Engineer: How does a nanobody grip a helical surface where exposed hydrocarbon side chains sit among charges and polar groups? The target is a LuxR-family two-component transcriptional regulator from Bacteroidota, possibly just one domain of it.

Target sequence: MKRIIIADDHSFIRLGIIQILKDEYPTVEITEVGDGESLIKTVIQQDFDLVITDLEMPGRSGLDALVQIKLIKPSLPVLVLSIYTEELYAVRVLKAGASG

Starting nanobody: QVQLQESGGGLVQPGGSLRLSCAASGRIFGVRSASWFRQAPGKEREFVATAFVSDGITFYADSVQGRFTVSRDNAKNTVYLQMNSLKPEDTAVYYCAITRGYTPFLAYVYWGQGTQVTVSS

Predicted structure:
Amino acid sequence: MKRIIIADDHSFIRLGIIQILKDEYPTVEITEVGDGESLIKTVIQQDFDLVITDLEMPGRSGLDALVQIKLIKPSLPVLVLSIYTEELYAVRVLKAGASG
Amino acid sequence: QVQLQESGGGLVQPGGSLRLSCAASGRIFGVRSASWFRQAPGKEREFVATAFVSDGITFYADSVQGRFTVSRDNAKNTVYLQMNSLKPEDTAVYYCAITRGYTPFLAYVYWGQGTQVTVSS
Repeated sequence: MKRIIIADDHSFIRLGIIQILKDEYPTVEITEVGDGESLIKTVIQQDFDLVITDLEMPGRSGLDALVQIKLIKPSLPVLVLSIYTEELYAVRVLKAGASG
Repeated sequence: QVQLQESGGGLVQPGGSLRLSCAASGRIFGVRSASWFRQAPGKEREFVATAFVSDGITFYADSVQGRFTVSRDNAKNTVYLQMNSLKPEDTAVYYCAITRGYTPFLAYVYWGQGTQVTVSS
């Protein structure tokens, strides 16, 4: 069973992503959060197979949230959403870091 | 090359307290967060606590919530972990980690060398 957390403050974008995920993984468990602080807290408390997040959330820098999640759980994949296209991107953070 | 060194570890009885410190050998500009991790023998490294620089918000693993406090002294550029009500399961090597932001998509993490904490009667 796949466990996915989605962090995005745009409800209609989240609904679209959830539908795509359920089509691909019918038994998926999806957790939704609306800000970076909630994302970090939930990832600390629960295990997930994938994080899907945008970088433009209220409260906390998306980069800070992303970096902290990778520090806490280095093996947890993070998919960053781009708001500059209509297409869903599978974009990992471009950085010097953990998995080379 | 910046190096981090933890100190303040040692042997303590259950219920006791320790205060860990983490100092950098040089200047680290643009610090975003300071974190503590621990690794017990035969186990994977696990998250303990984080403090963010910009807003001072902290996060804790459930196993240490209410017992441990992470803090930072900006003037000394030093990170602390106050550990109270210690239990045998807190026995581990404790590591500090400091992150710095470079660009919106690039961050660096500096790791300490570790300090042993042993909780036993």

Analyst: It has to cover the greasy patches while giving polar groups partners. The structures and the outcomes, whether binding rises, falls or holds, are all computed predictions rather than measurements. Numbering runs sequentially along each chain, not by an antibody scheme.

Engineer: With the starting nanobody as the reference, what does R32K+T99P+T103L+A107S do?

Analyst: It ranks about the same, so the reference stays. Lys32 in CDR1 preserves arginine's salt bridge to target Asp64. In CDR3, Pro99 adds target Leu71 to threonine's contact with Val67, while Leu103 still only grazes target Leu63. Ser107 gives up alanine's contact with Val67, and binder Phe52 loses Asp64. Gains and losses may cancel.

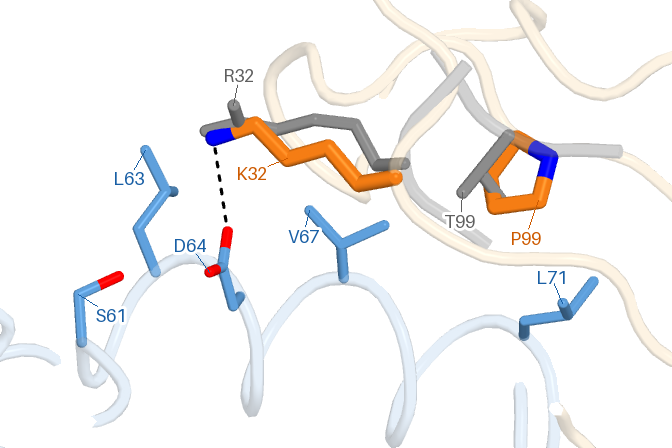
T99P and R32K near target Asp64, Val67 and Leu71, with old side chains gray, new ones orange and target residues blue. Throughout, dashed lines are the polar contacts of just the one model drawn; the text follows the consensus of the predictions, so the two can differ.

Engineer: What about F52W+I57F+P104N+Y108V?

Analyst: That ranks far worse and is dropped. In the reference's CDR2, Phe52 lies against target Ile40, Arg60, Asp64 and Gln68, and Ile57 against Glu37. Bulkier side chains may crowd that area, but no reliable pose emerges to show it.

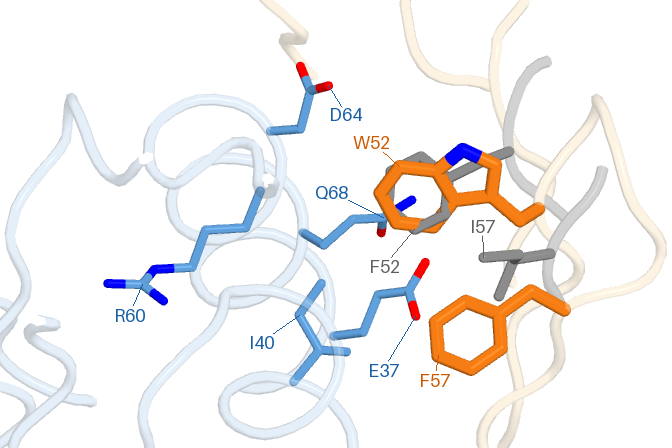
F52W and I57F beside target Glu37, Ile40, Arg60, Asp64 and Gln68.

Engineer: And D55Y+L106N+Y108M?

Analyst: The calculation strongly disfavors it, leaving the binding mode unresolved. Of the replaced residues, only Asp55 in CDR2 has a steady contact, a salt bridge to target Arg60. Tyrosine cannot supply that charge, a plausible but unisolated cause.

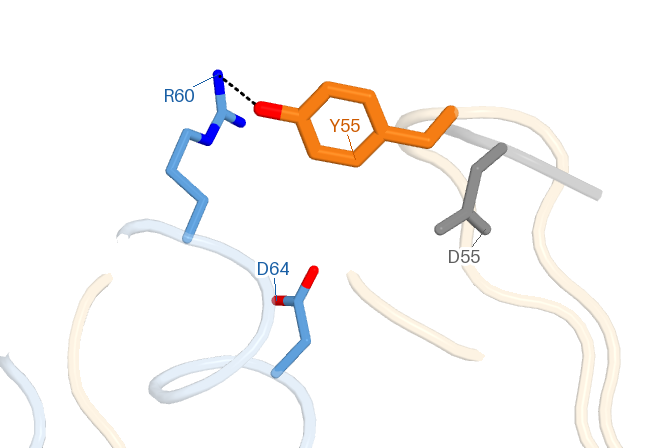
D55Y with target Arg60 and Asp64.

Engineer: How does F52I+F59L+T103I+L106E fare?

Analyst: It is predicted to bind much worse, with no dependable pose. Binder Phe59 normally spreads over target Glu37, Ile40, Lys41 and Ile44. Swapping both CDR2 rings for smaller aliphatic groups keeps the hydrophobicity but probably sacrifices broad, flat packing.

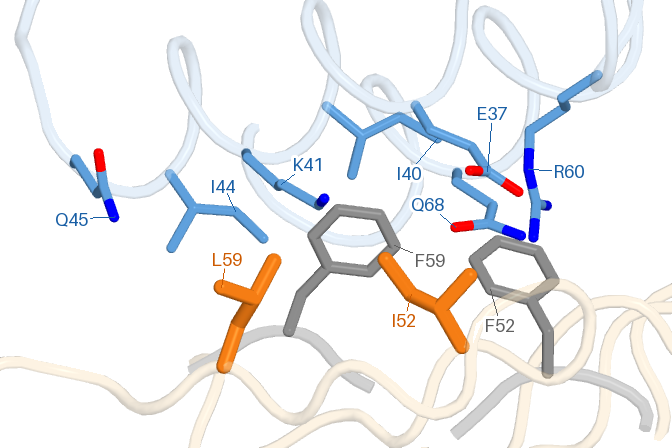
F59L and F52I near target Glu37, Ile40, Lys41, Ile44 and Gln68.

Engineer: Next is S33Q+D55Y+F59V+L106W.

Analyst: This one ranks far below the reference and cannot be placed with confidence. Binder Ser33 forms a hydrogen bond with target Gln68, and the longer glutamine may not fit there. The Asp55 charge and Phe59 ring also go, so the blame cannot be assigned.

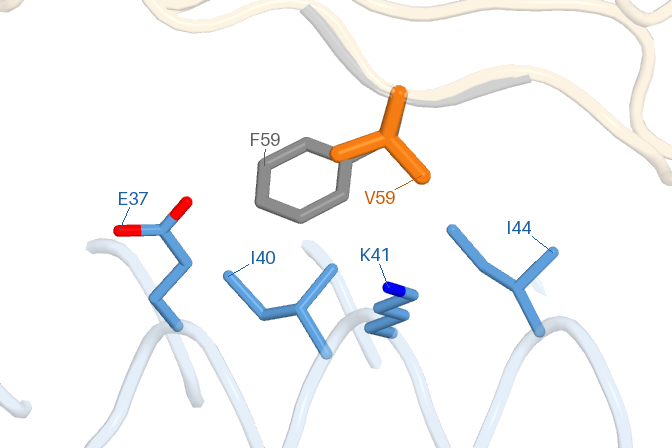
F59V laid onto the reference pose, beside target Glu37, Ile40, Lys41 and Ile44.

Engineer: What happens with S54D?

Analyst: It ranks better and becomes the reference. Ser54 in CDR2 has no steady partner, whereas Asp54 joins Asp55 in pairing with target Arg60. That salt bridge apparently outweighs the like charges now close together: Asp54 near target Asp64, and binder Arg32 near Arg60.

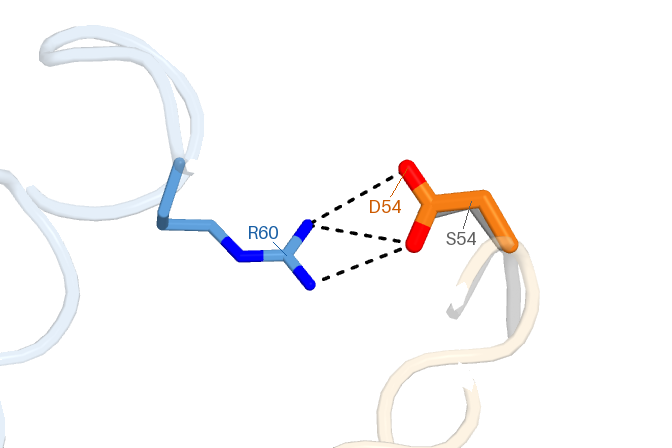
S54D beside target Arg60.

Engineer: On that background, F52Q+D55G+T99L+P104N?

Analyst: It is heavily disfavored, and its pose is uncertain. Glutamine replaces the Phe52 ring with a polar group, and glycine removes a partner for target Arg60. Either could matter more than the CDR3 replacements, where the original residues make only glancing contact.

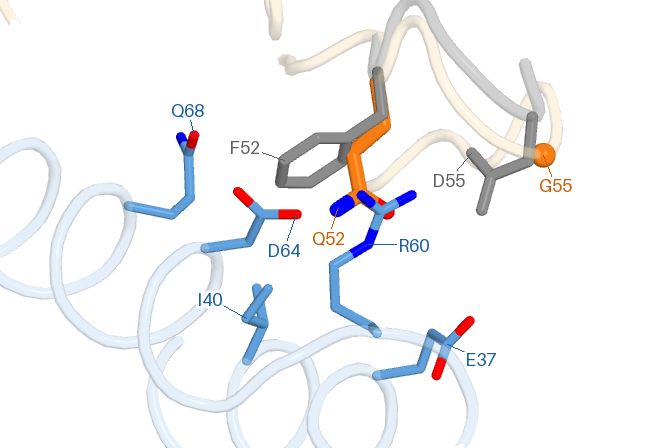
F52Q and D55G laid onto the reference pose, near target Glu37, Ile40, Arg60, Asp64 and Gln68.

Engineer: And P104V?

Analyst: Predicted binding is essentially unchanged, so it is not kept. Pro104 in CDR3 brushes target Leu63, and valine brushes Leu55 as well. Such light contact seems to add little.

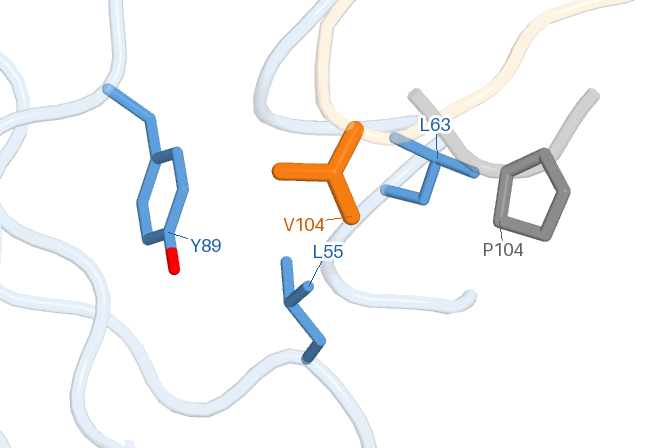
P104V with the old binder laid onto the new pose, near target Leu55, Leu63 and Tyr89.

Engineer: What of F52R+D54W+D55E+F59R?

Analyst: It ranks much worse, without a trustworthy pose. Arginines replace both rings over target Ile40, bringing positive charge toward Arg60 and Lys41. The Asp54 salt bridge is also forfeited, though Glu55 remains acidic. Both packing and charge pairing probably suffer.

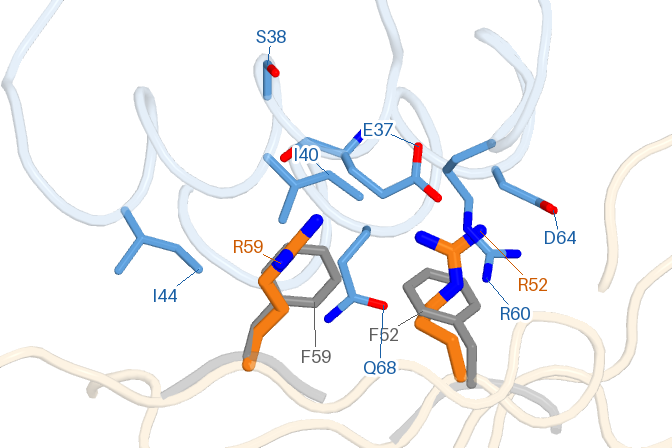
F52R and F59R laid onto the reference pose, near target Glu37, Ile40, Ile44, Arg60 and Asp64.

Engineer: How about I57T+R100K+L106H?

Analyst: The calculation favors it, and all three replacements enter the reference. Thr57 rests against target Glu37 as isoleucine does, while positions 100 and 106 have no steady contact before or after. The new packing comes from unchanged binder Tyr102, against target Asp64 and Val67. CDR3 may settle differently, but no single replacement can be credited.

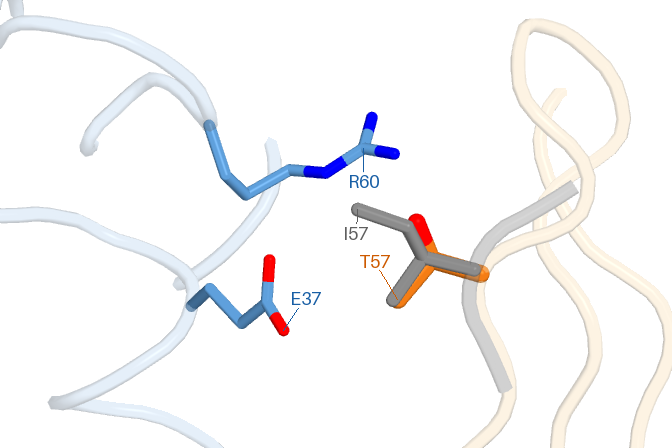
I57T near target Glu37 and Arg60.

Engineer: Then S33L+F52L+Y102E?

Analyst: Predicted binding drops sharply, and no clear pose is found. Leu33 cannot hydrogen-bond to target Gln68 through its side chain, and Leu52 lacks the ring. Glu102 would put negative charge where tyrosine covers target Leu63, Asp64 and Val67, which looks unsuitable.

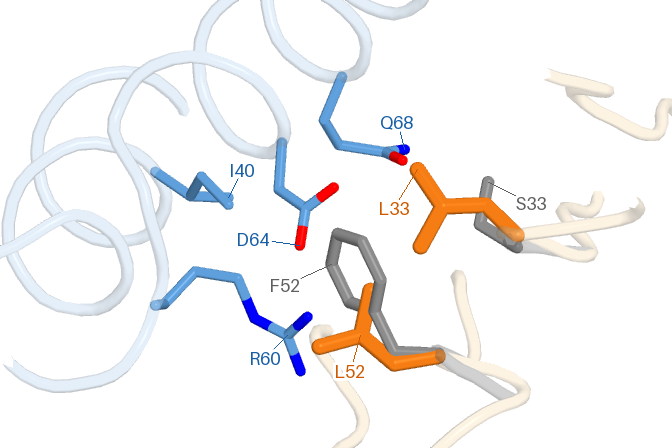
F52L and S33L laid onto the reference pose, near target Ile40, Arg60, Asp64 and Gln68.

Engineer: What does S33D+F59Y+Y102M give?

Analyst: A far worse ranking, with the docking undetermined. Asp33 puts a charge at serine's hydrogen bond to target Gln68, Tyr59 adds a hydroxyl to a packed ring, and Met102 removes another ring. F59Y looks mild, but this combination cannot show whether it is tolerated.

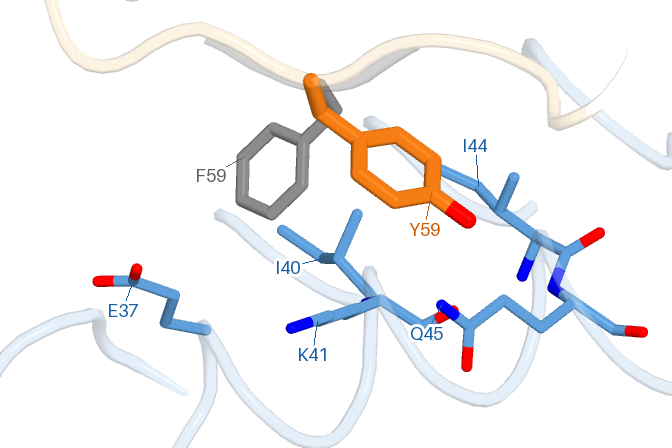
F59Y laid onto the reference pose, beside target Glu37, Ile40, Lys41, Ile44 and Gln45.

Engineer: And S35D+F52Y+T57S?

Analyst: It is strongly disfavored and yields no convincing complex. Binder Ser35 also hydrogen-bonds to target Gln68, and burying a carboxylate there could be costly. The hydroxyl added at 52 and the methyl lost at 57 may contribute too.

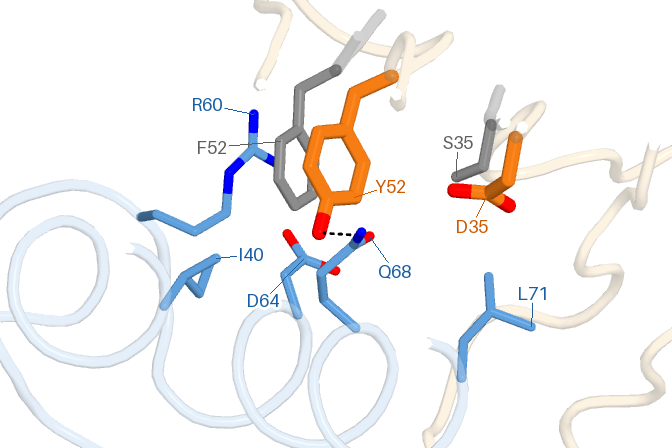
F52Y and S35D near target Ile40, Arg60, Asp64, Gln68 and Leu71.

Engineer: What about A34G+V53W+G101D+P104V?

Analyst: It is predicted to bind better and becomes the reference. Positions 34, 53 and 101 have no steady target contact either way. Pro104 by now packs against target Leu55, and valine extends that to Val80, although binder Val109 loses Leu71. P104V alone is neutral on the earlier background, so any benefit from it may depend on the surrounding replacements.

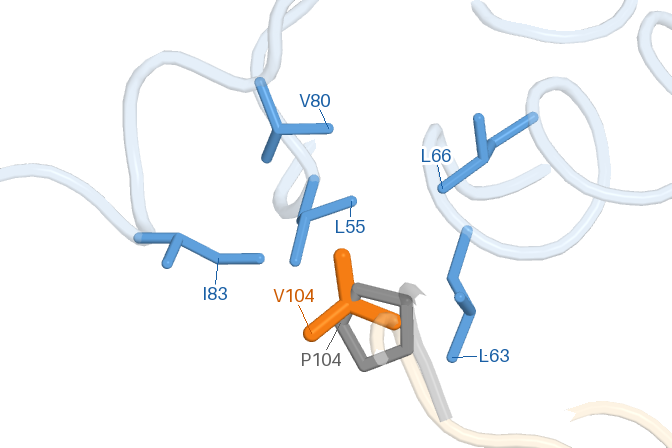
P104V among target Leu55, Leu63, Leu66, Val80 and Ile83.

Engineer: How does F59M compare?

Analyst: It ranks worse and is not adopted. Methionine retains target Glu37, Ile40 and Lys41 but loses Ile44. Since this replacement stands alone, it suggests that phenylalanine's reach across the hydrophobic patch matters.

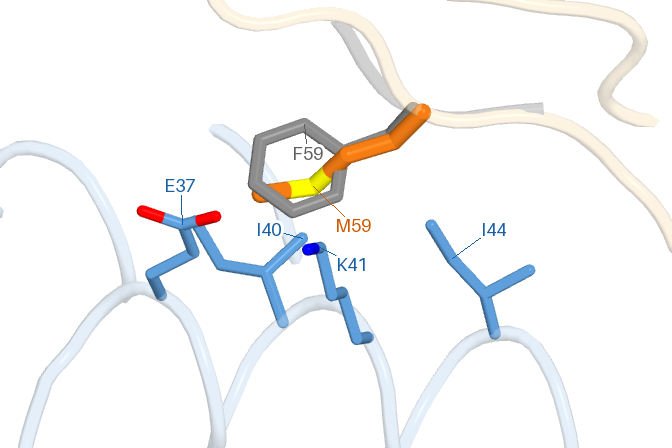
F59M beside target Glu37, Ile40, Lys41 and Ile44.

Engineer: And T50V+F52P+D55Y+T103R?

Analyst: It falls far behind the reference, with no reliable pose. Valine matches the shape of Thr50 in CDR2 but lacks the hydroxyl that bonds to target Gln68. Pro52 removes the aromatic ring and constrains the backbone, while Tyr55 gives up a salt bridge to target Arg60. Any of these could be responsible.

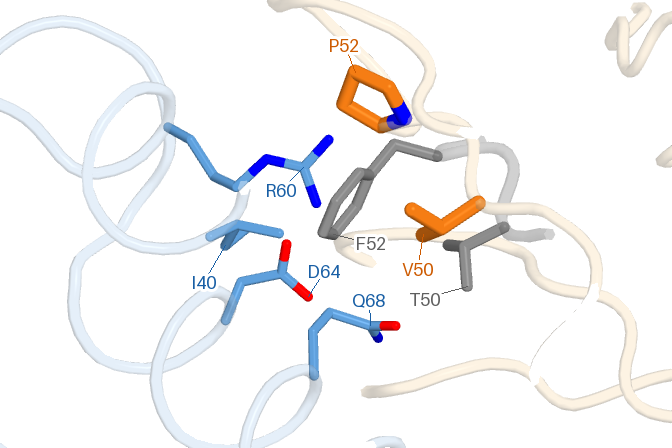
F52P and T50V near target Ile40, Arg60, Asp64 and Gln68.

Engineer: Which design is best overall?

Analyst: The one carrying A34G+V53W+S54D+I57T+R100K+G101D+P104V+L106H. It ranks far better than the start, and its predicted interface is moderately confident.

Final nanobody: QVQLQESGGGLVQPGGSLRLSCAASGRIFGVRSGSWFRQAPGKEREFVATAFWDDGTTFYADSVQGRFTVSRDNAKNTVYLQMNSLKPEDTAVYYCAITKDYTVFHAYVYWGQGTQVTVSS

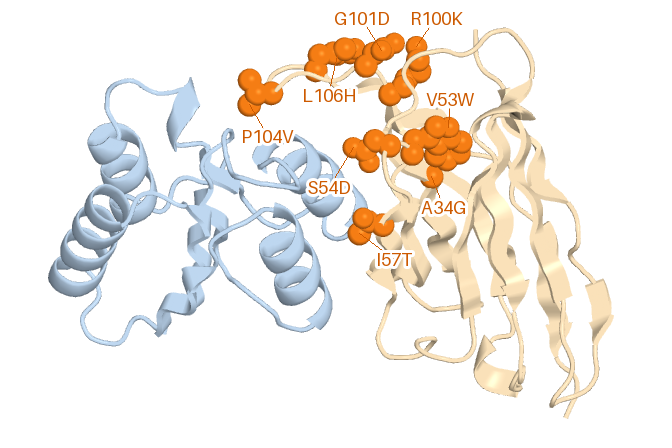
The final complex, with the target pale blue, the binder pale orange and side chains that differ from the start as orange spheres.

Engineer: So what does this target want from a binder?

Analyst: The predictions favor phenylalanine at binder positions 52 and 59, covering the area around target Ile40 and Ile44. They favor acids at 54 and 55 for target Arg60, a positive residue at 32 for Asp64, and small hydroxyl side chains at 33, 35 and 50 around Gln68.

In the best model, framework Phe37, Phe47 and Trp111 cover target Ile44, Leu71 and Ile72 between them. From CDR3, Tyr102 packs against target Leu63 and Val67 and hydrogen-bonds to Asp64, Thr99 and Ala107 also meet Val67, and Val104 reaches Leu55 and Val80.

The calculation disfavors designs that replace the CDR2 rings, remove the Asp55 charge or disturb Gln68's partners. Only Phe59 among those is changed in isolation, so the other warnings are inferences from combinations. The predicted gains come from keeping that core and varying the positions around it.